# Reading a nanobody interface on a thermonuclease family protein

Target, a thermonuclease family protein from Roseobacteraceae (possibly one domain of it): MIELATMLKLFYQMQKLAALAGLLVTIGTASATAGTLRPEQIRVIDGDTIEVDGQSYRLVGYDTPETYFAQCDFELALGTAATERLENLIAGGPLIELKKMPGLDRYNRKLGRLFVGRRNVSEILISENLARPYSGGRRAGWCE

Starting nanobody (VHH): EVQLVESGGGLVQAGGSLRLSCVASGISVSDGVFAWYRQPPGNERDWVATIVNITLLYADSVKGRFTVSRDNAKNTLYLQMNSLEPEDTATYYCWDNRENIWGQGTLVTVSS

The predicted pose of the binder on its target:
Amino acid sequence: MIELATMLKLFYQMQKLAALAGLLVTIGTASATAGTLRPEQIRVIDGDTIEVDGQSYRLVGYDTPETYFAQCDFELALGTAATERLENLIAGGPLIELKKMPGLDRYNRKLGRLFVGRRNVSEILISENLARPYSGGRRAGWCE
Amino acid sequence: EVQLVESGGGLVQAGGSLRLSCVASGISVSDGVFAWYRQPPGNERDWVATIVNITLLYADSVKGRFTVSRDNAKNTLYLQMNSLEPEDTATYYCWDNRENIWGQGTLVTVSS
Repeated sequence: MIELATMLKLFYQMQKLAALAGLLVTIGTASATAGTLRPEQIRVIDGDTIEVDGQSYRLVGYDTPETYFAQCDFELALGTAATERLENLIAGGPLIELKKMPGLDRYNRKLGRLFVGRRNVSEILISENLARPYSGGRRAGWCE
Repeated sequence: EVQLVESGGGLVQAGGSLRLSCVASGISVSDGVFAWYRQPPGNERDWVATIVNITLLYADSVKGRFTVSRDNAKNTLYLQMNSLEPEDTATYYCWDNRENIWGQGTLVTVSS
């Protein structure tokens, strides 16, 4: 036989667990808000380059086909698709984080990693075949 | 060994339609970047269309007339060509970006 007071205690404990879970999620999101951006703060230059606060960032870990300097129509088309995909990820994602990294590249751009919904955009674009892994050195071409 | 084999070319009247096939072996069409190119007589190869994941890309000259697709069960890429024009006359090639492999080509001739 279950007393009303016992059921109320169980119900209260369940609500405390939900509140604690909610608080933990809030604490986790607070820790993840460092460097959080709104979509309108980001200008996409191409599939691996963005501008934030007047500063260009090369997004590290991947390489997308060129647009302006494309060497063939295939490269231009694929590079445009990669650029549009990055724009769509940024526009659709409620949680955009730029992890800034030390150093500059040869074009005086800052370095960073961009996350949308806690997913690294490099991994998304590589998995969608809009980009290749890249860690420096000679780039493979996109044209035959 | 990776191979791509095109088929479905032929002679067709302007305004007509053709469907080209590209059967792959040694590689899956469900993954990667695959494209159709064409080489008009006496000219360089021109990019026509690309399929990458679920994204379809087309050269401006064929948008709205050509459609690229794939059948994963048959490991085959398709190029549906509608409203054909004499300037579409070319040898059509299937290309795989990962291995940089070309098919042998299939000739399409569009007569006035």

The site comprises target D73, F74, A77, L78, A81 and E128 in helices, and N129, L130 and G141 to E144 in loops. Numbering is sequential along each chain, not by an antibody scheme.

Nothing here is measured in a lab: every structure and outcome is computed. Each mutant carries substitutions in the nanobody and is compared with the reference, the best design so far. The first reference is the starting nanobody, which cannot be placed reliably on the target.

## CDR3 and CDR2 at the site

Which way does R98Q, in CDR3, shift affinity?

Prediction: Upward; affinity likely rises. The nanobody now takes up a defined position, although Q98 makes no consistent contact with the target. Removing a long, positive side chain may help, but the contacts do not explain the gain. R98Q enters the reference.

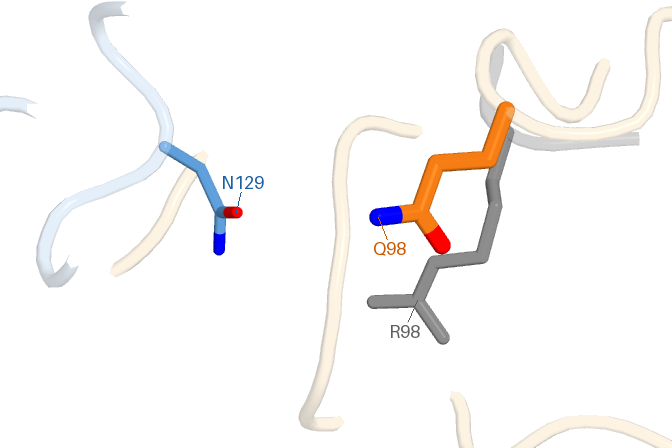
R98Q near target N129, with the old side chain gray, the new one orange and target residues blue. The close-ups each come from a single predicted structure, whose polar contacts are dashed; the discussion ignores those that don't recur across predictions.

Suppose V52L were present in CDR2. Would the nanobody become a poorer binder?

Prediction: Yes, a much poorer one. V52 rests against target L78, N129 and L130, whereas the mutant has no reliable placement. Leucine is also hydrophobic, so its extra reach or different branching is the likely problem.

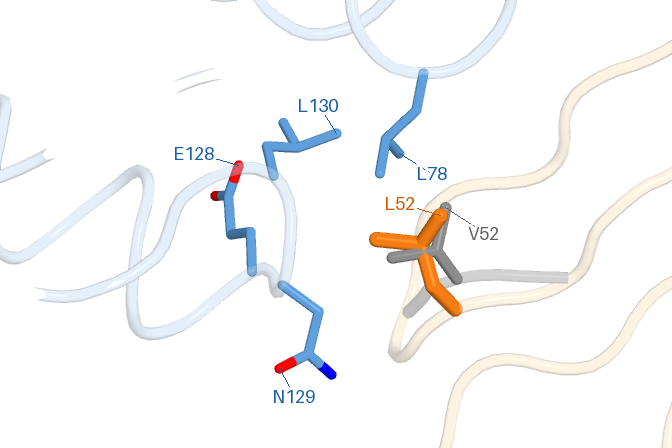
V52L with target L78, E128, N129 and L130.

Is N97H, in CDR3, favourable or unfavourable for binding?

Prediction: Favourable. N97 touches target F74 and hydrogen-bonds to target R132 and the backbone of W142. H97 lacks those bonds in this model but lies against both F74 and W142, whose aromatic rings plausibly suit its own. N97H is carried forward.

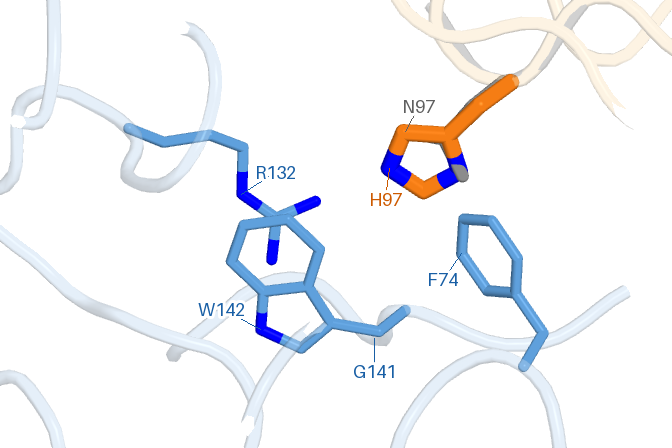
N97H with target F74, R132, G141 and W142.

## CDR2 and the target's helical face

In which direction do T50I and L57F, both in CDR2, move affinity?

Prediction: Downward; affinity likely drops sharply. In the reference, T50 meets target F74, and L57 covers target A77, L78 and A81. The mutant finds no convincing fit. Both replacements are bulkier, which suggests crowding, though either could be responsible.

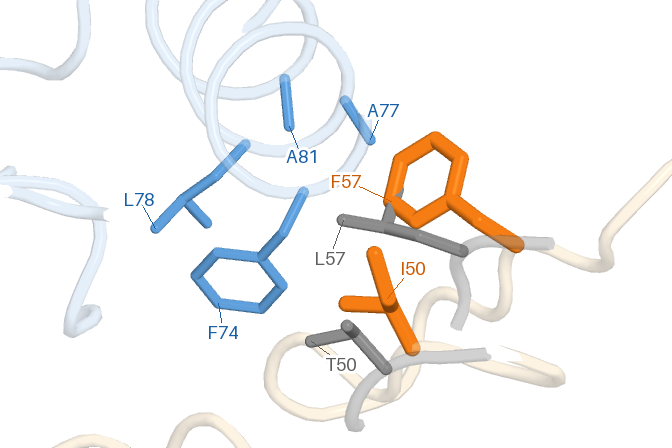
T50I and L57F with target F74, A77, L78 and A81.

With A35G in CDR1 and V52A in CDR2, would binding be poorer?

Prediction: Yes, poorer. Glycine gives up the contact between A35 and target F74. Where V52 presses on target L78 and N129, alanine only grazes them and E128. Nanobody N53 settles against target E128, but L57 loses target A81. Trimming both side chains probably leaves the interface underfilled.

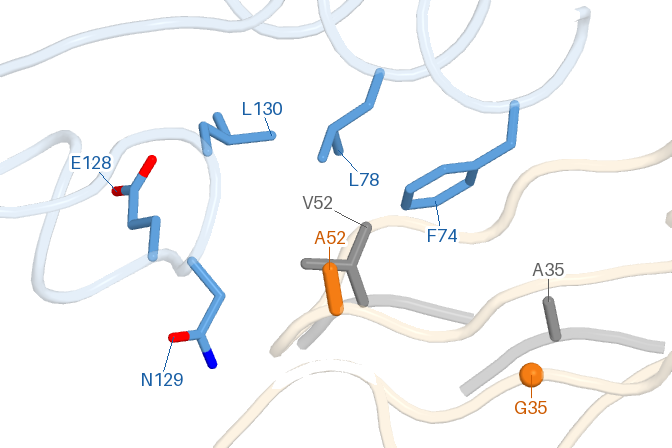
A35G and V52A with target F74, L78, E128, N129 and L130.

Is the CDR2 pair T50L and N53Y favourable or unfavourable?

Prediction: Strongly unfavourable. T50 sits against target F74 and N53 just brushes target E128, but the mutant cannot be positioned with confidence. As with T50I, a larger side chain may not fit beside F74, although neither substitution at 50 is tested alone.

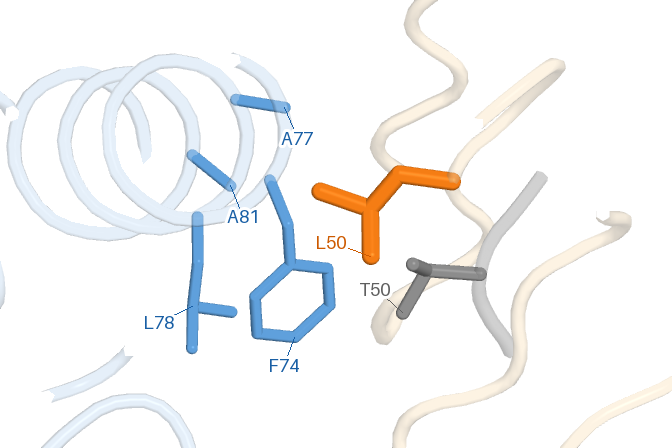
T50L with target F74, A77, L78 and A81.

Where does affinity go with G32R in CDR1 and V52L in CDR2?

Prediction: Downward; affinity likely falls a long way. G32 skims target N129, and V52 contacts target L78 and N129. The mutant has no dependable placement. V52L does this by itself, so we learn only that arginine at 32 does not rescue it.

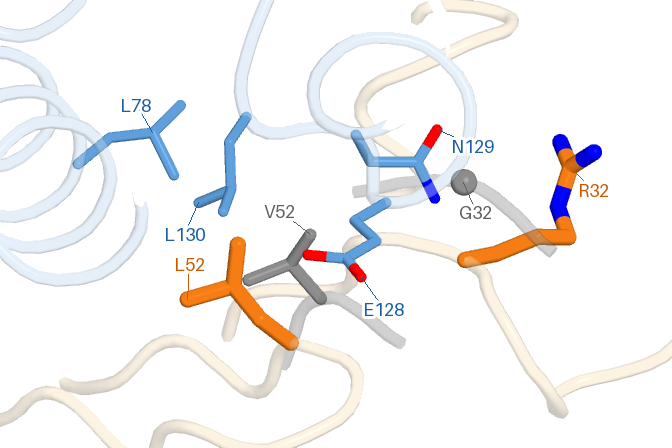
G32R and V52L with target L78, E128, N129 and L130.

Suppose L57D in CDR2 came with N100G in CDR3. Would this be a poorer binder?

Prediction: Yes, far poorer. L57 covers target A77, L78 and A81, while N100 only brushes target E144. The mutant's position becomes uncertain. Putting a charge against that nonpolar patch is the likelier cause, but N100G may contribute.

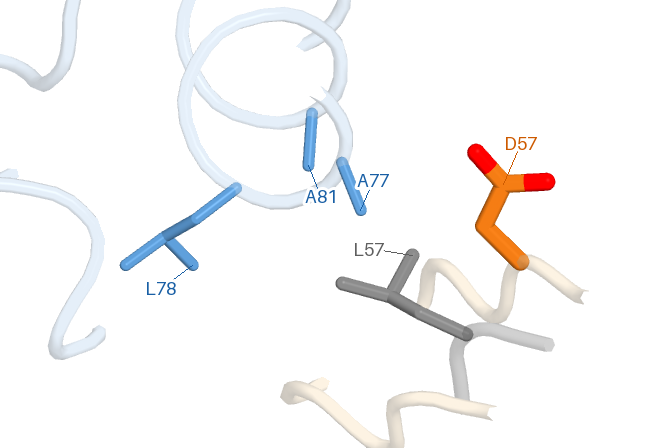
L57D with target A77, L78 and A81.

Is L57V alone favourable or unfavourable?

Prediction: Strongly unfavourable. Leucine's contacts with target A77, L78 and A81 give way to no trustworthy arrangement at all. Valine is nonpolar but shorter, so this patch seems to need the right shape as well as hydrophobicity.

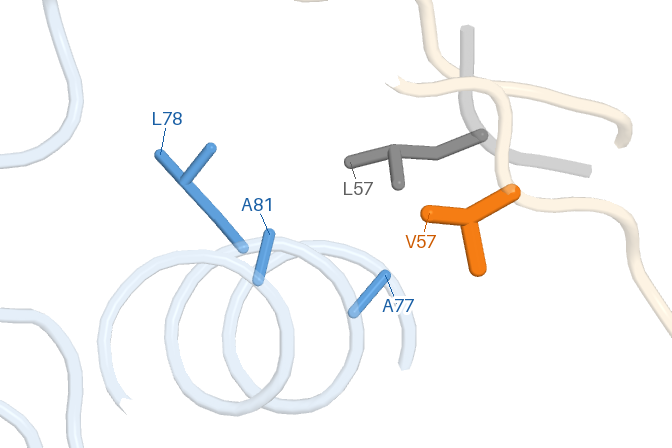
L57V with target A77, L78 and A81.

## Around target E128 and L130

Which way do N53G and T55I, both in CDR2, shift affinity?

Prediction: Upward; affinity likely rises. Glycine drops the faint contact of N53 with target E128. T55 has no persistent partner, whereas I55 leans on target L130. That hydrophobic pairing is a plausible gain, though glycine may also ease the loop's shape. Both substitutions join the reference.

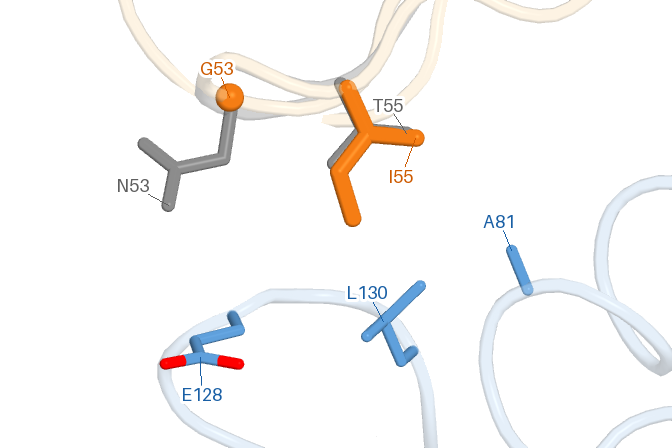
N53G and T55I with target A81, E128 and L130.

Would G53N in CDR2, together with H97Q in CDR3, make a poorer binder?

Prediction: Yes, a poorer one. N53 regains its light touch on target E128. In the present reference, H97 contacts target F74 and W142 and also hydrogen-bonds to R132; Q97 keeps only F74. Those losses may matter, but their effect cannot be separated from that of removing the glycine.

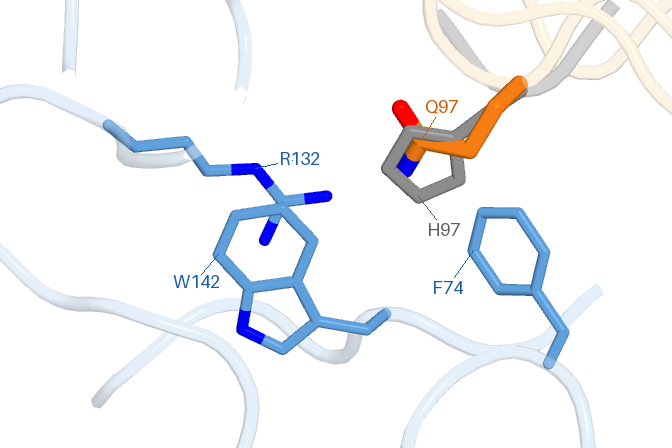
H97Q with target F74, R132 and W142.

Are G32S in CDR1 and I55N in CDR2 jointly favourable or unfavourable?

Prediction: Unfavourable. S32 grazes target N129 just as glycine does, while polar N55 keeps little of isoleucine's contact with target L130. Nanobody V52 gains contact with target L78, but H97 loses its hydrogen bond to target R132. The result is consistent with L130 preferring a hydrophobic partner, without isolating that effect.

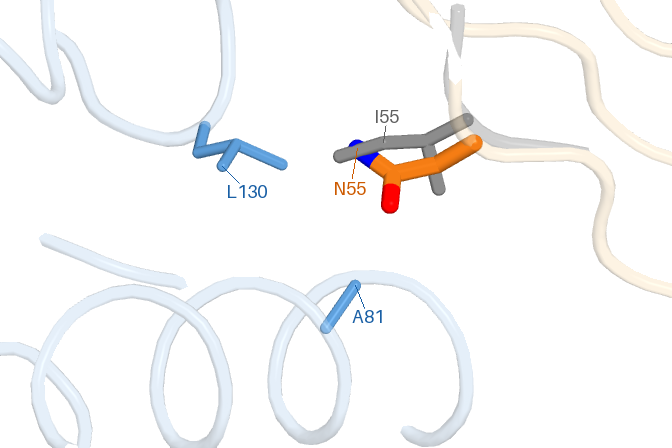
I55N with target A81 and L130.

In which direction does L57Y, in CDR2, move affinity?

Prediction: Downward; affinity likely drops steeply. Leucine lies across target A77, L78 and A81, but with tyrosine the nanobody has no reliable position. The ring is probably too bulky here. Together with L57V, this points to a narrow tolerance for size and shape.

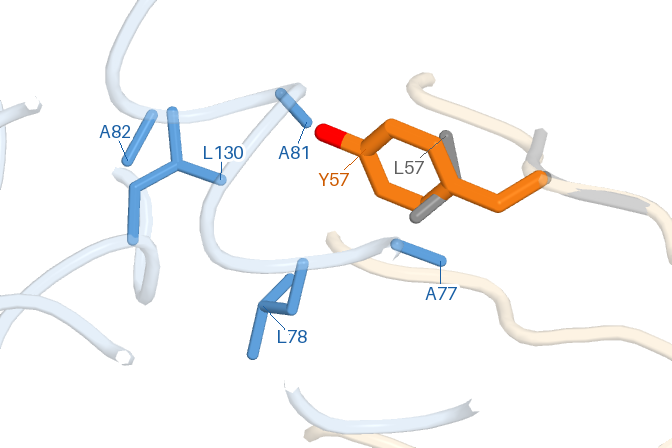
L57Y, laid onto the earlier design's pose, with target A77, L78, A81, A82 and L130.

## CDR1 and CDR3

Suppose D31T were present in CDR1. Would binding be poorer?

Prediction: No, about as good as before. Neither aspartate nor threonine makes lasting contact with the target, which probably explains why losing the charge matters so little. The reference keeps D31.

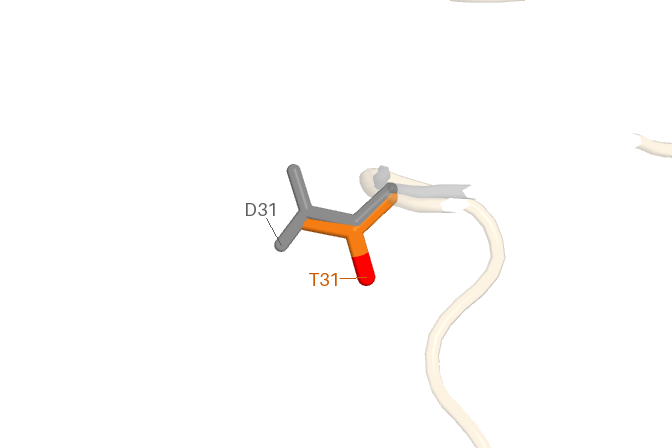
D31T, with no target residue close enough to be drawn.

Is the CDR3 pair H97A and N100K favourable or unfavourable?

Prediction: Favourable. A97 keeps target F74 but gives up histidine's contact with W142 and its hydrogen bond to R132, so those are evidently dispensable in this combination. N100 only brushes target E144, whereas K100 hydrogen-bonds to the backbone of target C143. Its positive charge may also suit the acidic E144 nearby. Neither substitution can take sole credit, and both are kept.

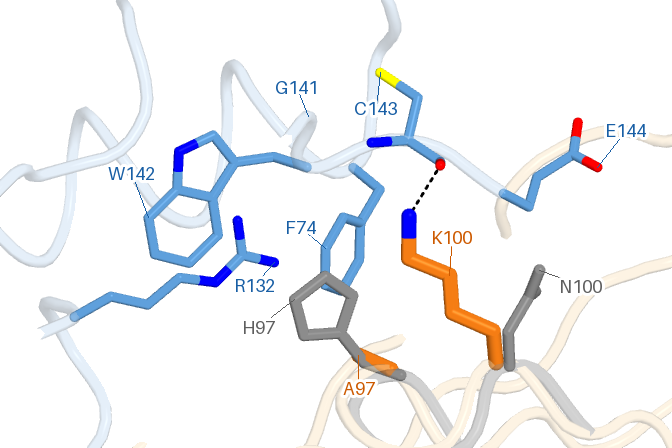
H97A and N100K with target F74, R132, G141, W142, C143 and E144.

## What this target wants

The best design carries N53G, T55I, N97A, R98Q and N100K relative to the start. It has a confidently modelled interface and is predicted to bind far better.

Its sequence: EVQLVESGGGLVQAGGSLRLSCVASGISVSDGVFAWYRQPPGNERDWVATIVGIILLYADSVKGRFTVSRDNAKNTLYLQMNSLEPEDTATYYCWDAQEKIWGQGTLVTVSS

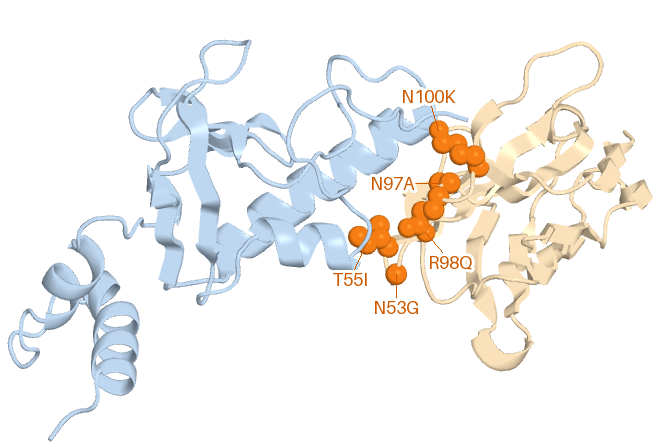
The final complex, with the target pale blue, the nanobody pale orange and side chains that differ from the start as orange spheres.

The predictions favour a close, largely nonpolar fit around target F74, supplied by nanobody V33, A35, W47, T50, W95 and A97. Of these, 35 and 50 seem best left as alanine and threonine, though they are changed only in pairs.

In CDR2, they favour leucine at 57 against target A77, L78 and A81, valine at 52 against target N129 and L130, and hydrophobic isoleucine at 55 on L130, accompanied by glycine at 53.

Polar side chains suit the target's loops: in the final model, nanobody Q98 hydrogen-bonds to target N129, and K100 to the backbone of target C143. Nanobody Y37, W95 and W102 surround target E144, although these positions go untested.

The clearest things to avoid are valine or tyrosine at 57, leucine at 52 and arginine at 98. Paired substitutions also caution against aspartate or phenylalanine at 57, bulk at 50, shrinking 35 and 52, and a polar residue at 55.